The binder covers a surface of strands and loops on the MRH domain of the Aspergillus fumigatus protein OS-9 homolog, where neighboring tryptophans, a leucine and several charged side chains offer both nonpolar and polar contacts.

Target sequence: GKCMYYISGWWSYSFCYKKQIKQFHALPSGPGVPNYPPIEDSTTHSFVLGRFPNSGDDEDLEGDAEHKKTTTDVAELQTKGGSRYLVQRLGGGTKCDLTGKDRKIEVQFHCHPQSTDRIGWIKELTTCSYLMVIYTPRLCND

Starting 93-residue minibinder: NLIEKAIKRGLEKLKELGYKNVSLSSVEKIKLTKEEYIEKPDEVFKELEKKKLIPLSALFGSPTLAFSKKKEILNAEELKEGEEYEFIFIKKQ

Predicted structure:
Amino acid sequence: GKCMYYISGWWSYSFCYKKQIKQFHALPSGPGVPNYPPIEDSTTHSFVLGRFPNSGDDEDLEGDAEHKKTTTDVAELQTKGGSRYLVQRLGGGTKCDLTGKDRKIEVQFHCHPQSTDRIGWIKELTTCSYLMVIYTPRLCND
Amino acid sequence: NLIEKAIKRGLEKLKELGYKNVSLSSVEKIKLTKEEYIEKPDEVFKELEKKKLIPLSALFGSPTLAFSKKKEILNAEELKEGEEYEFIFIKKQ
């Protein structure tokens, strides 16, 4: 399927809607290796930051969807400072050795009328808990 | 001490991956600026590959783990331009 990517230092991130959000180390840039999209270096660790509900054909888990539970199943409208955006919270990520809990990520979708869908930025708010902002023109009607 | 625990766990993870010769002596601390490591990392990454160093943060999936002026872990956004910070790496062997 189609995914969006974001490159930040040692890490790259993929957002694959209705599948998962993943953090990985990309192959070094160089002759014949494009800067975008980043190509995963499969010899290094990668981490699932969160999974979408009903992603039963599963890359990281067996696809036991009726026994697998994510932390949220639909995006919710939020309002802050007069701005409206959608929030979806995803759990079920790779277990974090530092906290003993699964990684989780909050995804926010914000209106940007002059762009294609893209990841604006991602940051780790607390250990193994992430915030990703996605810009999309598809929310700019209201 | 969260940093010391992370180093020990990182060494264990490397041993599980077959790097049986890693120990505390394999840990390297390198002073780098935000510009060198976060914003324009290509030269640093070439050096890491040459020396077979892996960032401690890569073993835990943290984008900016192991920034330590002492025992403090900092996010990339907490780093100030032009200041040096200590980053932790482990030599794979």

All structures and binding effects described here are computed predictions, not experimental measurements.

Initially, binder Phe45, Leu48, Pro55 and Ala58 gather around target Trp10, while binder Phe60 lies against target Asp97 and Leu98. The loop that follows, binder residues 61–63, supplies several hydrogen bonds. Each variant makes substitutions in the template, the best binder so far.

Gly61→Gln alters a loop residue whose backbone hydrogen-bonds to target Gln23 and Tyr130. Modeling suggests that the binder loses affinity, and the template stands. No reliable binding geometry emerges; possibly the site lacks room for a side chain or needs glycine's backbone freedom.

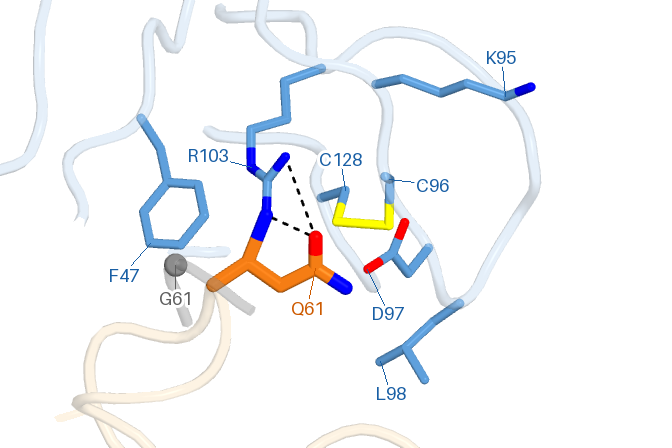
Gly61→Gln near target Asp97, Leu98 and Arg103, with the old side chain gray, the new one orange and target residues blue. In every panel, a dashed line is a polar contact in that particular model; the text follows the consensus of the predictions, so the two can differ.

Tyr37→Phe + Ser62→Gly changes a helix residue grazing target Gly9 and Trp10, and a loop serine hydrogen-bonded to target Trp11 and Glu124. Predicted affinity is about level, so the template stays. Phe37 has no stable contact and Gly62 only marginal ones. Packing around target Trp10 thins, perhaps offset by new contacts from the binder's first helix to target Asp97 and His45.

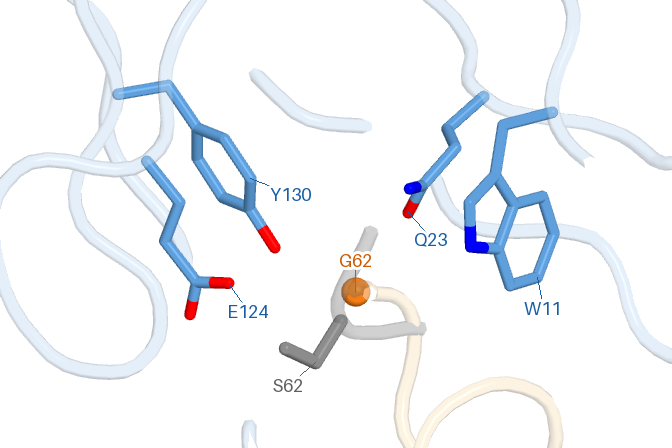
Ser62→Gly with target Trp11, Gln23, Glu124 and Tyr130.

Ser62→Arg replaces the same hydrogen-bonding serine alone. This would seem to leave predicted affinity where it was, and the template is unchanged. Arg62 keeps the backbone bond to target Trp11 and trades the bond to target Glu124 for packing against target Leu98, apparently an even exchange.

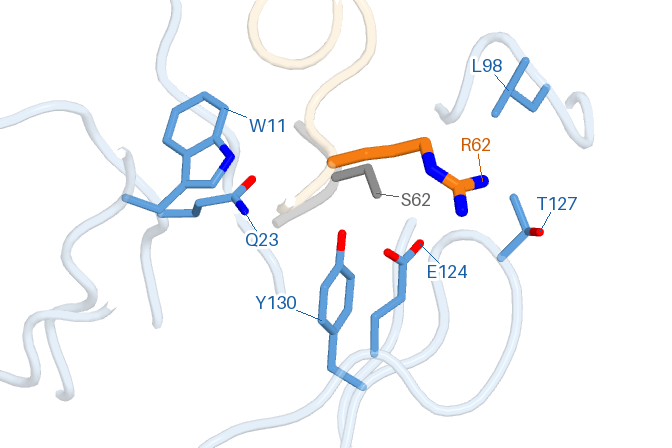
Ser62→Arg with target Trp11, Leu98 and Glu124.

Tyr37→Phe + Ser62→Glu + Pro63→Tyr alters the peripheral tyrosine, the serine and a loop proline resting on target Glu124. Relative to the template, the modeled interaction is weaker, and the variant is dropped. It cannot be placed confidently on the target. Repulsion between binder Glu62 and target Glu124 is plausible, but so is crowding by the new tyrosine.

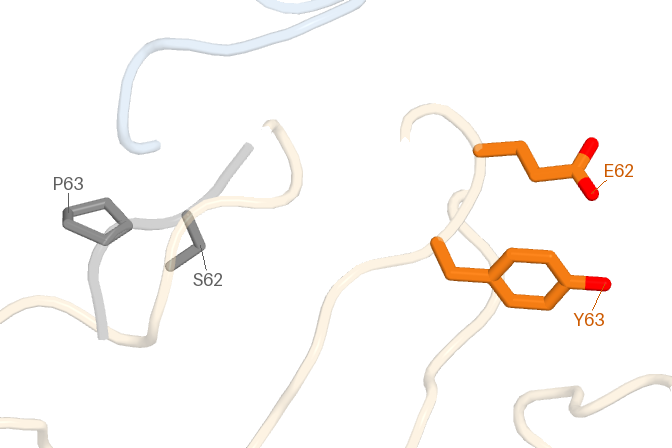
Pro63→Tyr and Ser62→Glu, with the old binder laid onto the new pose.

Pro63→Ile + Glu78→Gln replaces that proline beside target Glu124 and a loop glutamate with no lasting contact. Modeling suggests a gain in affinity, and this becomes the template. Ile63 forms a backbone hydrogen bond to target Glu124, while Gln78 stays unengaged. Replacing proline frees a backbone NH, a likely explanation, although neither substitution is tested alone.

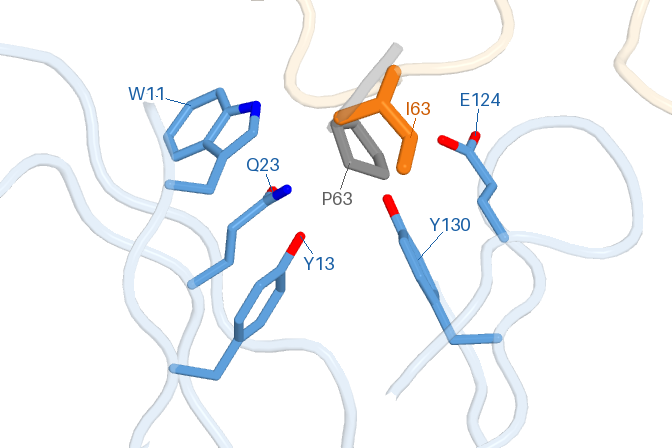
Pro63→Ile with target Trp11, Tyr13 and Glu124.

Glu49→Met + Ser62→Thr + Asn75→Thr changes a helix residue skimming target Trp10 and His25, the serine bonded to target Glu124, and a loop residue brushing target Thr126 and Thr127. Predicted binding moves upward, and all three carry forward. Met49 packs against target Trp10, Thr75 against target Thr126, and Thr62 against target Glu124, with a backbone bond to target Trp11. Binder Gly61 adds a backbone bond to target Arg103. Better packing may underlie the joint gain.

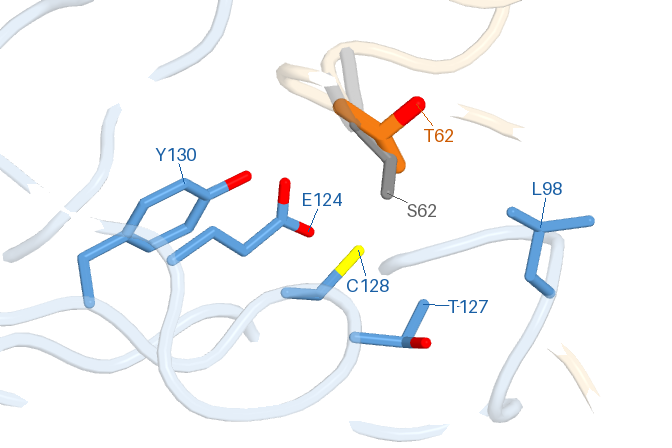
Ser62→Thr with target Leu98, Glu124 and Tyr130.

Met49→Glu + Thr62→Ile + Glu77→Ser replaces the residues lying against target Trp10 and Glu124, plus a loop glutamate lightly touching target Lys123 and Leu125. Computed affinity appears lower, and the template stands. Glu49 leaves the tryptophan for target His25 and Pro28, Ile62 adds target Leu98, and Ser77 only grazes target Leu125. Binder Arg9 and Phe60 lose contact with target Asp97, which may contribute.

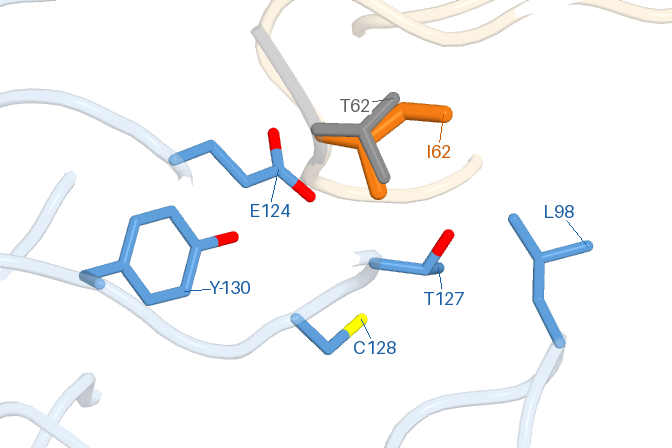
Thr62→Ile with target Leu98, Glu124 and Thr127.

Glu77→Tyr changes only that glutamate near target Lys123 and Leu125. The predicted interaction is weaker than the template's, so it is not adopted. Tyr77 packs against target Glu124 and Leu125 and hydrogen-bonds to the former's backbone, but other binder contacts with target Gly9, Leu98 and Lys123 disappear. Accommodating the ring may cost more elsewhere than it gains locally.

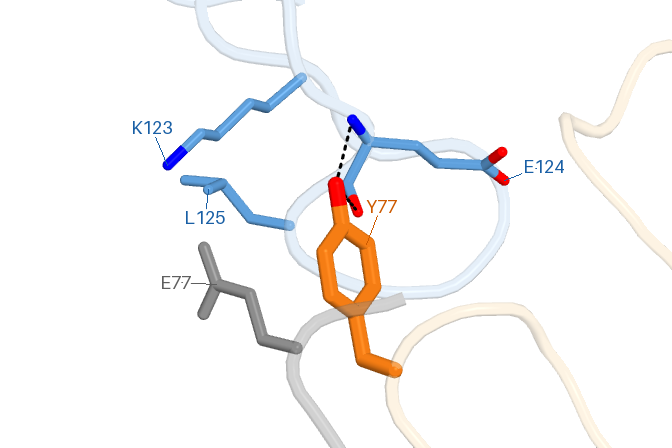
Glu77→Tyr with target Lys123, Glu124 and Leu125.

Thr75→Asn + Glu81→Asp changes the threonine lying on target Thr126 and a loop residue without a steady partner. Modeling suggests that affinity rises, making this the template. Asn75 only brushes target residues 124–127 and Asp81 stays unengaged, so the contacts do not explain the gain.

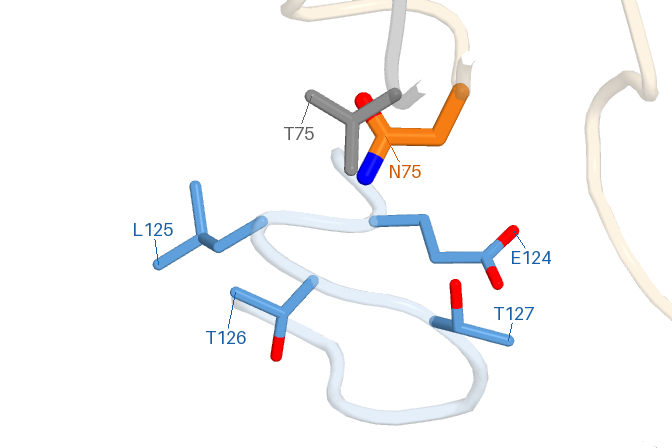
Thr75→Asn with target Glu124, Leu125, Thr126 and Thr127.

Ala58→Met + Asn75→Gly replaces a helix alanine set against target Trp10 and Trp11, along with that lightly engaged asparagine. Predicted binding falls sharply, and the variant is discarded. Met58 still meets both tryptophans, but binder Ile54 loses target Trp10 and binder Phe45 loses target Gly9. Methionine may crowd a snug site, or glycine may loosen its loop; the two effects are not separated.

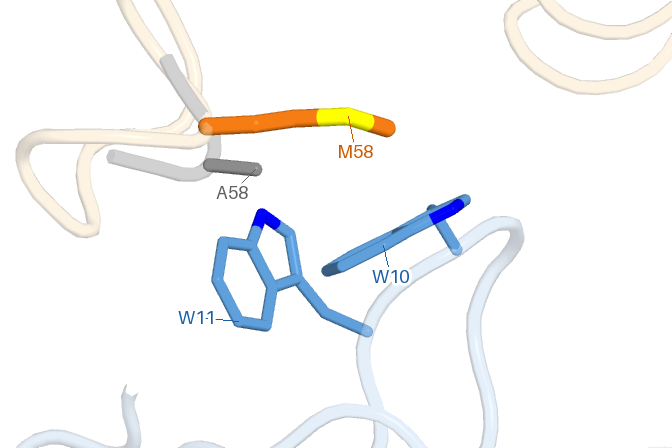
Ala58→Met with target Trp10 and Trp11.

Leu11→Ile + Thr62→Ile + Glu77→Ser alters a helix residue outside the interface, the threonine contacting target Trp11 and Glu124, and the glutamate now resting on target Lys123. Modeled affinity seems essentially unchanged, and the template stays. Ile62 adds packing on target Leu98, while binder Ile11 and Ser77 have no stable partner. Lost contacts with target Asp97 and Lys123 may cancel any benefit.

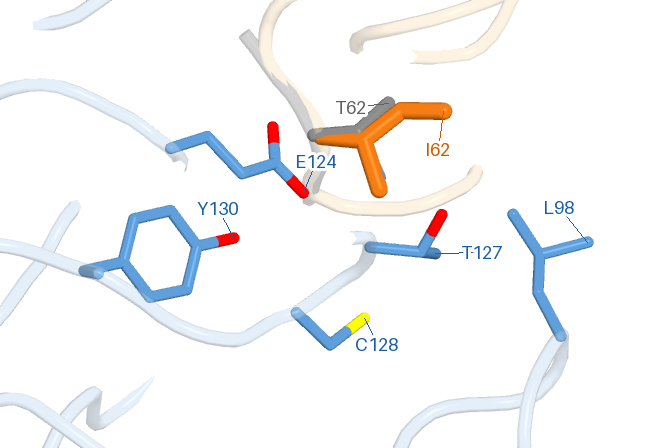
Thr62→Ile with target Leu98, Glu124 and Cys128.

Ala6→Leu + Met49→Glu + Thr62→Ile changes an unengaged helix alanine, a methionine now only skimming target His25 and Pro28, and the same threonine. The predicted interaction is neither clearly stronger nor weaker, leaving the template in place. Leu6 grazes target Leu98 and Glu49 grazes target His25. Ile62 again reaches target Leu98 while binder Phe60 loses target Asp97, suggesting another trade.

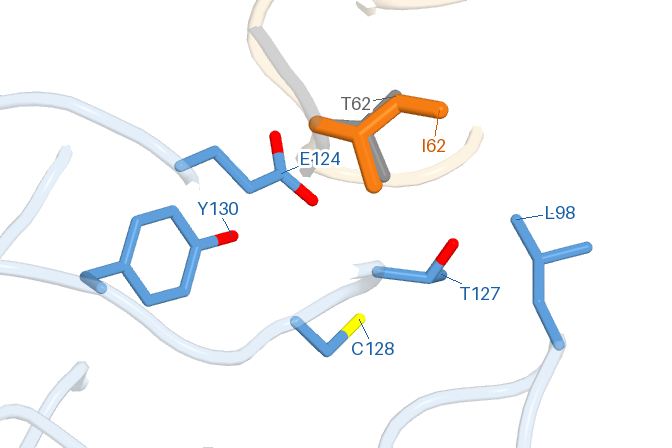
Thr62→Ile with target Leu98, Glu124 and Tyr130.

Phe45→Ile replaces a helix residue packed against target Gly9 and Trp10. Modeling suggests a slight gain in affinity, and the variant becomes the template. Ile45 has the same partners; the smaller, branched side chain may fit a little better, though the contacts show no difference.

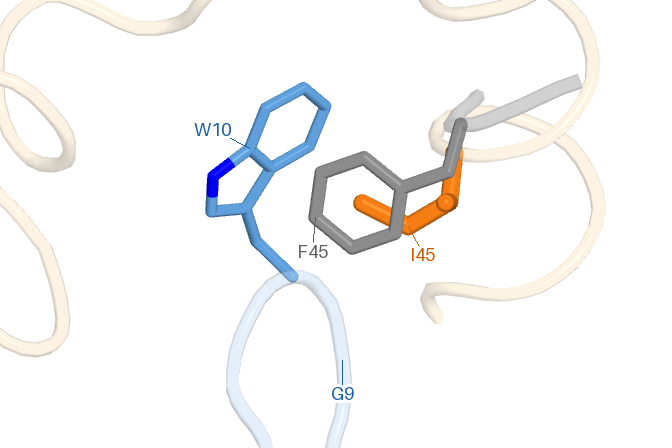
Phe45→Ile with target Gly9 and Trp10.

Ile45→Phe + Met49→Glu + Thr62→Ile changes that isoleucine, the methionine now against target Pro28, and the threonine on target Trp11 and Glu124. Predicted binding edges downward, and the template holds. Phe45 contacts only target Trp10, Glu49 disengages, and Ile62 shifts its packing to target Leu98. Restoring phenylalanine could by itself account for the slight loss.

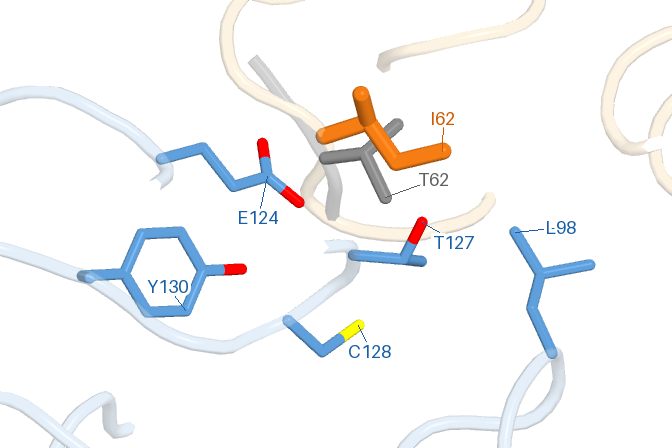
Thr62→Ile with target Leu98, Glu124, Thr127 and Tyr130.

The best design carries Phe45→Ile + Glu49→Met + Ser62→Thr + Pro63→Ile + Glu78→Gln + Glu81→Asp. It is predicted to bind far better than the starting design, with moderate confidence in its interface.

Final sequence: NLIEKAIKRGLEKLKELGYKNVSLSSVEKIKLTKEEYIEKPDEVIKELMKKKLIPLSALFGTITLAFSKKKEILNAEQLKDGEEYEFIFIKKQ

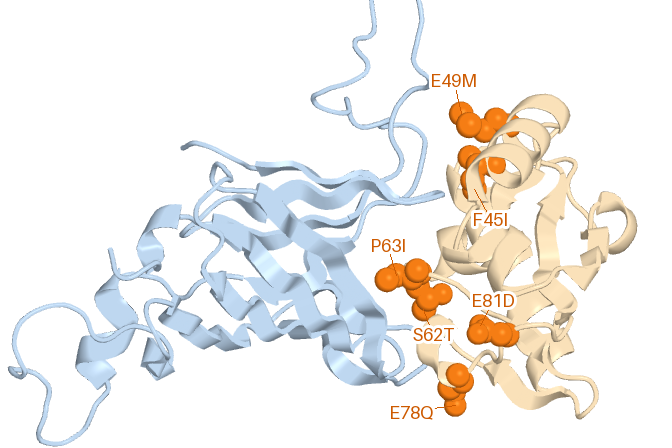
The final complex, with the target pale blue, the binder pale orange and side chains that differ from the start as orange spheres.

The predictions favor nonpolar cover for target Trp10, supplied by binder Ile45, Leu48, Ile54, Pro55 and a small Ala58, with Met49 nearby on target Pro28. Binder Phe60 and Leu65 cover target Leu98, and the basic Arg9 and Lys13 of the binder pair with target Asp97. The central binder loop contributes backbone hydrogen bonds and fares best with glycine at 61, threonine at the fairly tolerant 62, and isoleucine in place of proline at 63. At the edge, binder Asn75 bonds to the backbone of target Leu125, and binder Glu77 rests on target Lys123.

The predictions disfavor glutamine at binder position 61 and tyrosine at 77, as well as the combinations containing Met58 with Gly75 or Glu62 with Tyr63. No variant containing Ile62 improves predicted binding despite its contact with target Leu98, so a new contact is best judged alongside what the rest of the interface gives up.